# Nanobody design against a cupin domain-containing protein from Chitinophagaceae

Target sequence: MSNFITLDKLKTKDALEGATVSFFQTDYQTVGYTVMKAGAEVPLHQHPQEAIDIVLEGMLQMTIGESTGILIRGMTSFVPSNVPHTAKAITDCKVITILHPQRKI

Starting nanobody, numbered sequentially rather than by an antibody scheme: QVQLQESGGGLVQAGGSLRLSCAASGNGFRISSMGWYRQAPGKEREFVAGINRGGNTYYADSVKGRFTISRDNAKNTVYLQMNSLKPEDTAVYYCAVVAARRDNRYAPRLYWGQGTQVTVSS

Co-folded model of the target and the binder:
């Protein structure tokens, strides 16, 4: 795997209605790149990986445990291990998600 | 306020089935994502399944293929069909929903039911 990665050149998969995902992995982490159309919604869930979400474009609403926030370009969320969360694209969005430990794809 | 009314828990033998229901109500609220969590004695609450308003689902690995989540948007009700039950599925099952006021005065919040006991005997 190259040490230099262009996110928009990664192979995409449909993730859910209105969203695609691409990713690369290191030995310890999964880095996801999600492109969402306005209105796309990630279902309520949780996972053992902690997650950092970084908004590159658009307006993303996240509910993490008891807190809800709006994230725009440059803003970041931290989702601790096994905390319930969901996300909704208010506008078209581009989001990086860093998961540790790595996730089986 | 959003109120959650769970039902369908009980005692069942291993290999059996149960269907849980959770009706969400709240004047002036819109329910978006819904899900099920469970907590066994001495353990932390864990995720079981989630479903968004459009019907996209997500399952914990431990229940994939055995449990099915579904929802009726007209009734704001979420269901969990639990098949091939095992003693390790014994837990209090909690309904969870994300809801926001229709008037947009407050951010969406996560709401929890009071739980329904599921006991699977060997």
């Amino acid at each position: 795997m190259s040490n230099f990665i262009t996110l928009d050149k990664l192979k995409t998969k449909d993730a859910l209605e209105g969203a695609t995902v691409s990713f690369f992995q290191t030995d310890y982490q999964t880095v996801g790149y999600t492109v969402m159309k306005a209105g796309a919604e990630v279902p309520l869930h949780q996972h053992p990986q902690e997650a950092i979400d970084i908004v590159l474009e658009g307006m993303l609403q996240m509910t993490i445990g008891e807190s809800t926030g709006i994230l725009i370009r440059g803003m970041t969320s931290f989702v601790p291990s096994n905390v319930p969360h969901t996300a909704k694209a208010i506008t078209d969005c581009k989001v990086i998600t860093i998961l540790h430990p790595q996730r089986k794809i | 306020q959003v109120q959650l009314q769970e039902s369908g828990g009980g005692l069942v033998q291993a290999g059996g089935s149960l269907r849980l229901s959770c009706a969400a109500s709240g004047n002036g609220f819109r329910i978006s994502s819904m899900g099920w969590y469970r907590q066994a004695p001495g353990k932390e609450r864990e995720f079981v399944a989630g479903i968004n308003r459009g019907g996209n689902t997500y399952y914990a690995d431990s229940v994939k293929g055995r449990f099915t989540i579904s929802r009726d948007n007209a009734k704001n009700t979420v269901y969990l069909q639990m098949n091939s039950l095992k003693p390790e599925d014994t837990a209090v099952y909690y309904c969870a929903v994300v809801a926001a006021r229709r008037d947009n005065r407050y951010a969406p919040r996560l709401y929890w039911g009071q739980g329904t006991q599921v006991t699977v005997s060997s």

All structures and binding outcomes here were computed, not measured.

## Step 1: I51F, P108S and R109N

The nanobody's I51, in CDR2, grazed the target's P43. In CDR3, P108 rested against the target's Q61 and T68, with a backbone hydrogen bond to T68, while R109 had no lasting contact.

The predicted effect was strongly negative. No reliable pose emerged, and no single change could be blamed.

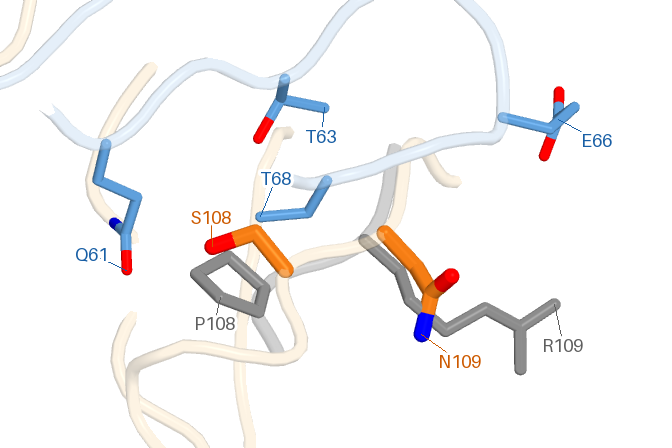
P108S and R109N overlaid on the earlier pose near Q61 and T68, with old side chains gray, new ones orange and target residues blue. Throughout, dashed lines are the polar contacts of just the one model drawn; the description keeps to bonds found in a majority of the models.

## Step 2: L110T

L110, in CDR3, lay against the target's L44 and P84.

Threonine was predicted to weaken binding greatly, leaving no dependable pose. Being shorter and more polar, it probably covered this hydrophobic patch poorly.

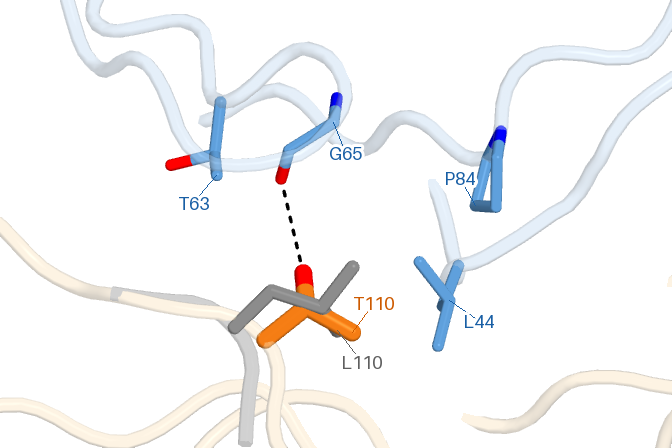
L110T near the target's L44 and P84.

## Step 3: N56S

The CDR2 residue N56 leaned on the target's L16.

This variant was predicted to bind better and became the best design so far. Serine only brushed L16, E17 and P43, so the gain may have come from a smaller side chain fitting more easily.

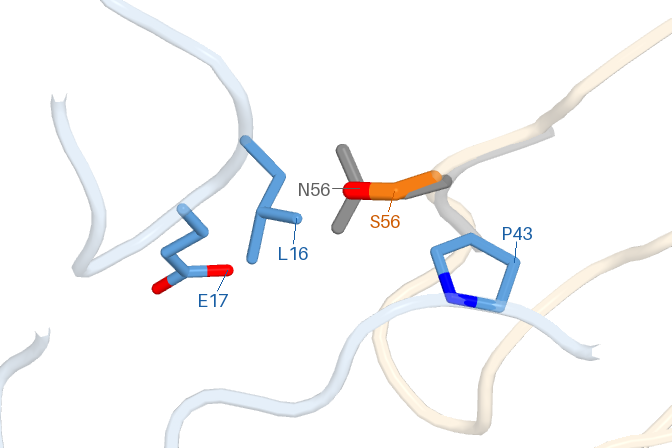
N56S beside the target's L16, E17 and P43.

## Step 4: Y58N

Y58, in CDR2, sat against the target's H45.

The calculation strongly disfavored asparagine and could not place the nanobody with confidence. At this stage, the design may have depended on the aromatic ring's broad contact with histidine.

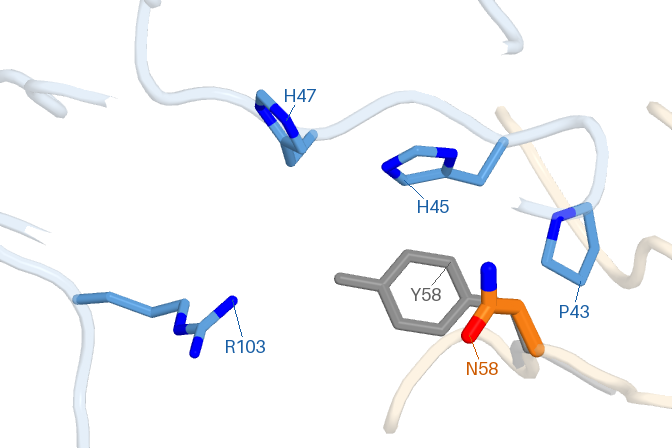
Y58N near the target's H45 and R103.

## Step 5: S33N, D103G and A107P

S33, in CDR1, nestled against the target's L44 and hydrogen-bonded to its backbone, while its own backbone bonded to E41. In CDR3, D103 had no regular partner and A107 touched the target's T68.

The trio was expected to be a much weaker binder and had no trustworthy pose. Crowding at position 33 or a reshaped CDR3 could have been responsible.

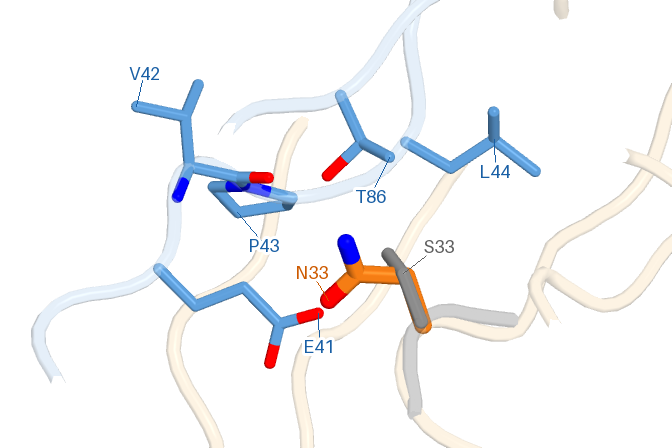
S33N overlaid on the earlier pose near the target's E41 and L44.

## Step 6: Y58P

The nanobody's Y58, still resting on the target's H45, became proline.

Binding was predicted to weaken sharply, and the pose was uncertain. Proline removes both the aromatic ring and a backbone hydrogen-bond donor, which may have disturbed the local structure.

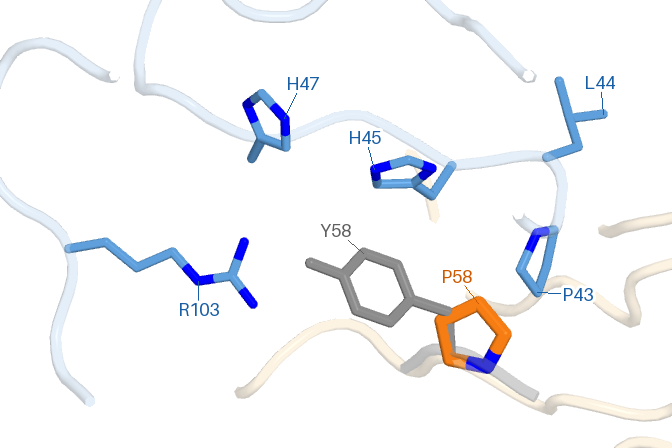
Y58P overlaid on the earlier pose near the target's H45.

## Step 7: P108R

The nanobody's P108 contacted Q61 and T68 on the target's strands, bonding to T68 through its backbone.

Arginine was predicted to strengthen binding greatly, and this became the best design so far. R108 kept the T68 bond and Q61 contact, and added a hydrogen bond to Q61 and a salt bridge with the target's E41. Its length and positive charge probably let it reach partners that proline could not.

Nearby, the nanobody's A107 left T68, while Y106 settled against the target's I70 and I90 and made a backbone hydrogen bond to Q61.

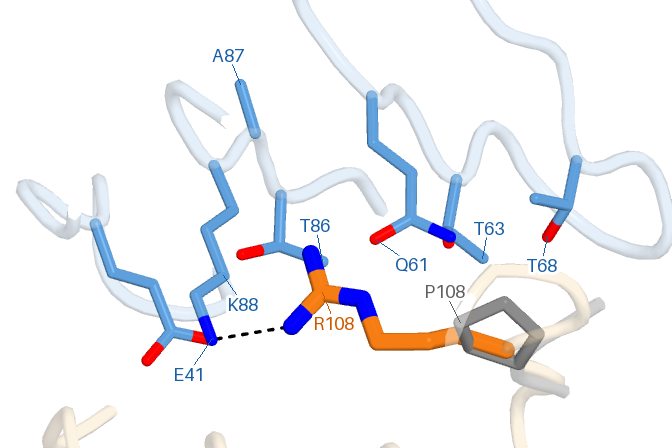
P108R among the target's E41, Q61 and T68.

## Step 8: S33N, S56N and R108L

The nanobody's S33 bonded to the target's L44 backbone, S56 skimmed L16, E17 and P43, and R108 engaged E41, Q61 and T68.

Together, the changes had a large negative predicted effect and gave no credible pose. Leucine cannot form a salt bridge, though the other changes may also have contributed.

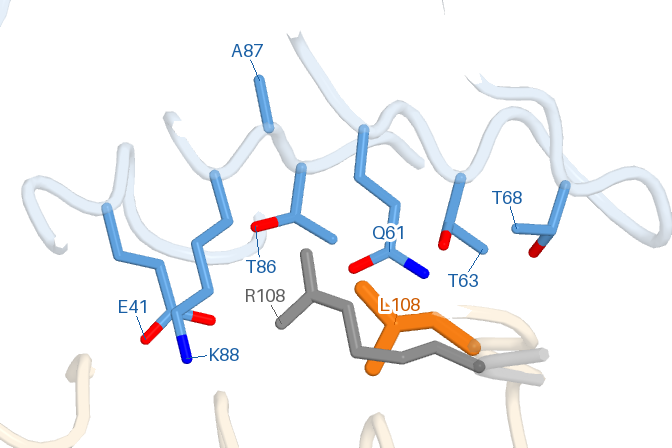
R108L overlaid on the earlier pose near the target's E41 and Q61.

## Step 9: R53K

R53, in CDR2, made only glancing contact with the target's E41.

The lysine variant was predicted to bind worse. It kept the positive charge and the same faint contact, so the contacts did not explain the drop.

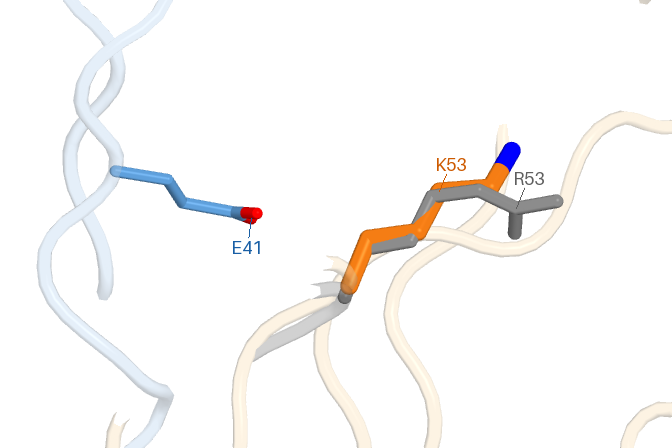
R53K beside the target's E41.

## Step 10: Y58N

The nanobody's Y58, against the target's H45, again became asparagine, now with R108 present.

Predicted binding was essentially unchanged, and the change was not kept. N58 still contacted H45. The contrast with step 4 suggests that R108 anchored the nanobody well enough to make the ring dispensable.

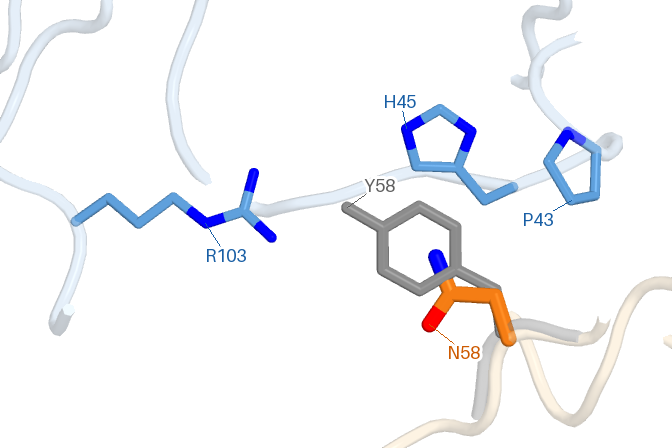
Y58N near the target's P43 and H45.

## Step 11: R108V

The nanobody's R108 paired with the target's E41 and hydrogen-bonded to Q61 and T68.

Valine was strongly disfavored by the calculation. Only the backbone bond to T68 survived at this position, although the nanobody's S32 gained a hydrogen bond to E41. That pointed to arginine's side chain as the source of its advantage.

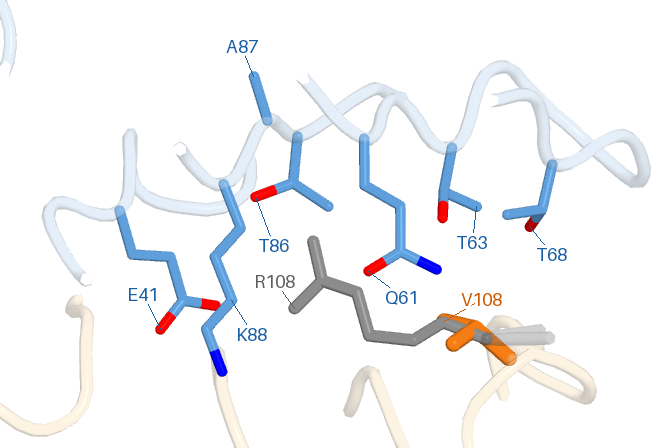
R108V near the target's E41, Q61 and T68.

## Step 12: G54S

G54, in CDR2, lay just within reach of the target's E17.

The predicted effect was about neutral, so glycine stayed. Serine formed a hydrogen bond to E17, but such bonds may gain little when they merely replace bonds to water.

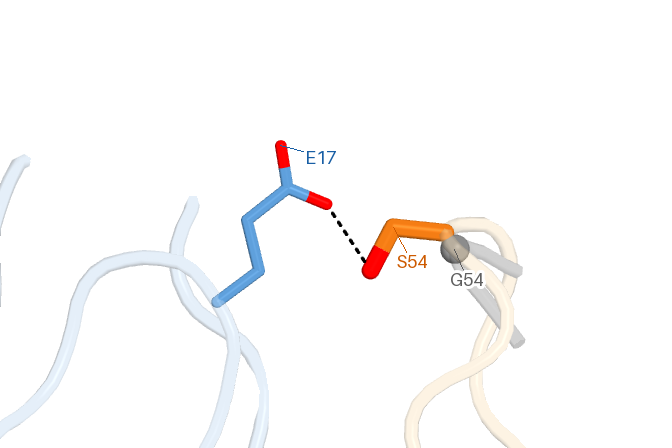
G54S beside the target's E17.

## Step 13: R108Y

Tyrosine replaced the nanobody's R108, the partner of the target's E41, Q61 and T68.

This design was expected to be a far weaker binder, with no convincing pose. Tyrosine is large and can hydrogen-bond, but it lacks the charge and flexibility that seemed to suit this site.

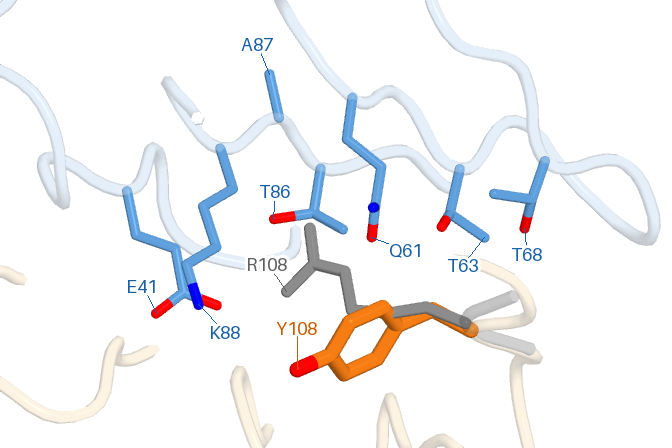
R108Y near the target's E41, Q61 and T68.

## Step 14: G50W

G50, in CDR2, lightly touched the target's P43 and L44.

Tryptophan was predicted to bind much worse, and no clear pose was found. There was probably too little room for its rings beside this target loop.

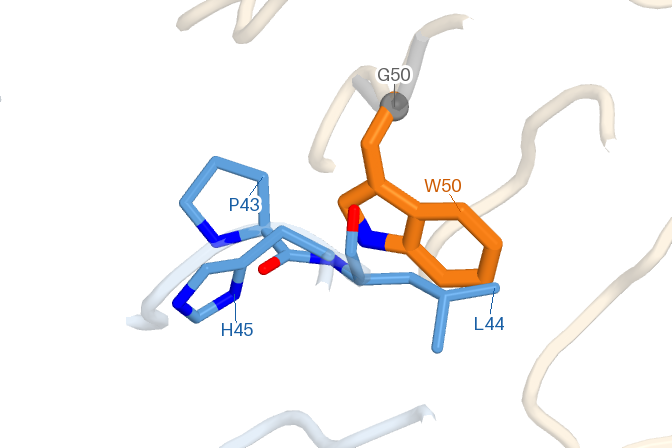
G50W overlaid on the earlier pose near the target's P43 and L44.

## Step 15: S56K

The nanobody's S56 brushed the target's L16, E17 and P43.

The predicted effect was heavily negative, with the pose unresolved despite the acidic E17 nearby. Serine beat both asparagine and lysine here, suggesting that small size mattered more than charge pairing.

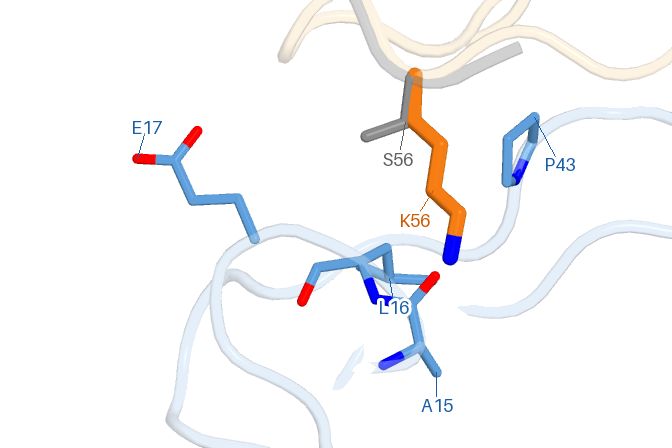
S56K overlaid on the earlier pose near the target's L16 and E17.

## Step 16: F29Y, Y58N and R105P

F29, in CDR1, had no consistent target contact. Y58 rested on the target's H45, and R105, in CDR3, grazed Q61.

The calculation favored this combination, making it the best design so far. N58 kept the H45 contact, while neither Y29 nor P105 steadily touched the target. The nanobody's S33 and R108 gained backbone hydrogen bonds to E41 and T63, respectively, and Y106 lost its bond to Q61.

Since Y58N alone had been neutral, the benefit probably involved the other changes, perhaps through loop shape, but neither was tested alone.

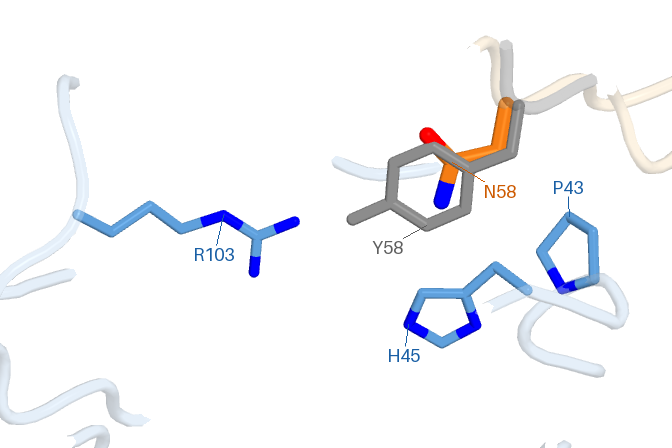
Y58N near the target's P43, H45 and R103.

## Step 17: S33R

The nanobody's S33 fitted against the target's L44, hydrogen-bonding to its backbone and to E41.

Arginine was predicted to weaken binding severely and yielded no reliable pose. Even with E41 close by, the spot was probably too tight for a long side chain.

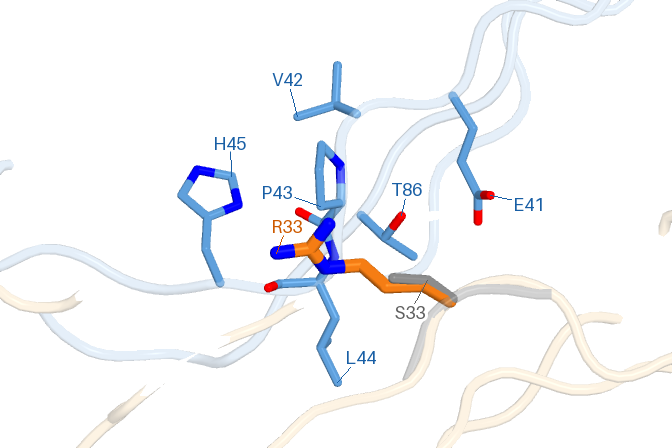
S33R overlaid on the earlier pose near the target's E41 and L44.

## Step 18: S33R, G54E and V98I

The nanobody's S33 held the target's E41 and L44, G54 skimmed E17, and V98, in CDR3, lay against L44 and T86.

This set was strongly disfavored by the calculation, which settled on no pose. S33R alone had done the same, so little could be learned about the other changes.

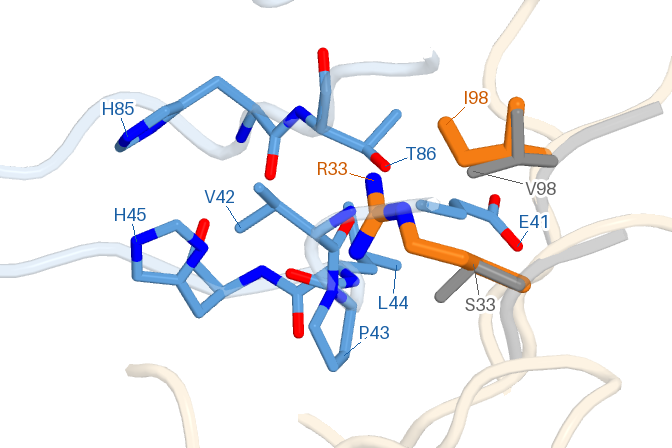
S33R and V98I overlaid on the earlier pose near the target's L44 and T86.

## Step 19: G50I, Y106W and R108Y

The nanobody's G50 grazed the target's P43 and L44, and Y106 rested on I90. R108 engaged E41, Q61, T63, T68 and K88.

The variant was predicted to bind far worse and lacked a dependable pose. R108Y had been damaging by itself and could account for this, leaving the other effects unknown.

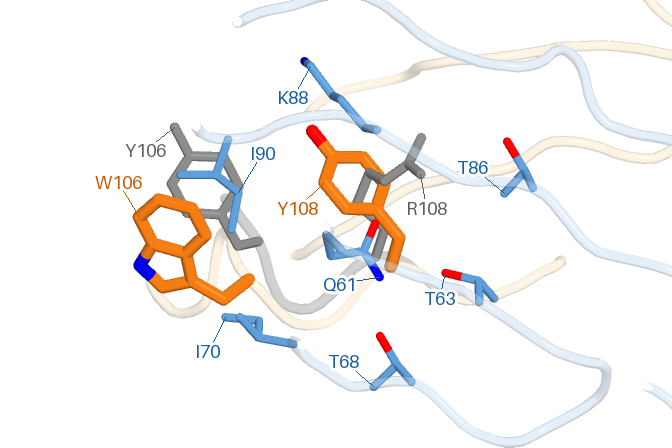
R108Y and Y106W overlaid on the earlier pose near the target's Q61 and I90.

## The final design

The best design overall came from step 16 and carried F29Y, N56S, Y58N, R105P and P108R. It was predicted to bind far better than the starting nanobody, with a confidently modelled interface.

Final sequence: QVQLQESGGGLVQAGGSLRLSCAASGNGYRISSMGWYRQAPGKEREFVAGINRGGSTNYADSVKGRFTISRDNAKNTVYLQMNSLKPEDTAVYYCAVVAARRDNPYARRLYWGQGTQVTVSS

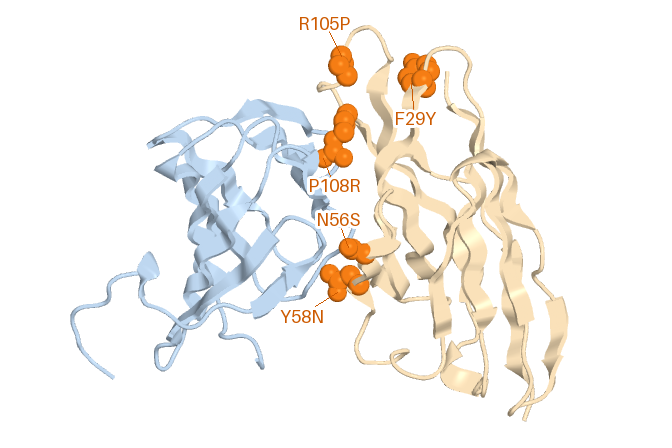
The final complex, with the target pale blue, the nanobody pale orange and changed side chains as orange spheres.

## What this target wants from a binder

The predictions most clearly favor arginine at nanobody position 108, where it pairs with the target's E41, hydrogen-bonds to Q61 and makes backbone bonds to T63 and T68. Valine and tyrosine were poor substitutes.

They also favor hydrophobic cover for the target's L44 and P84. The nanobody's L110 supplied this alongside V98 and the framework's Y37 and W112, and replacing it with threonine was costly. In the model, F47 covered the target's H45 and Q46, Y106 covered I90, and S32 and N52 hydrogen-bonded to E41, though none was varied alone.

Close to the target's loops, the predictions favor small nanobody residues: serine at 33 and 56 and glycine at 50. They argue against bulky replacements there, even positively charged ones near a glutamate. Arginine was preferred to lysine at 53. Position 58, against the target's H45, accepted asparagine in place of tyrosine once R108 was present, while proline, tried only before that, was strongly disfavored.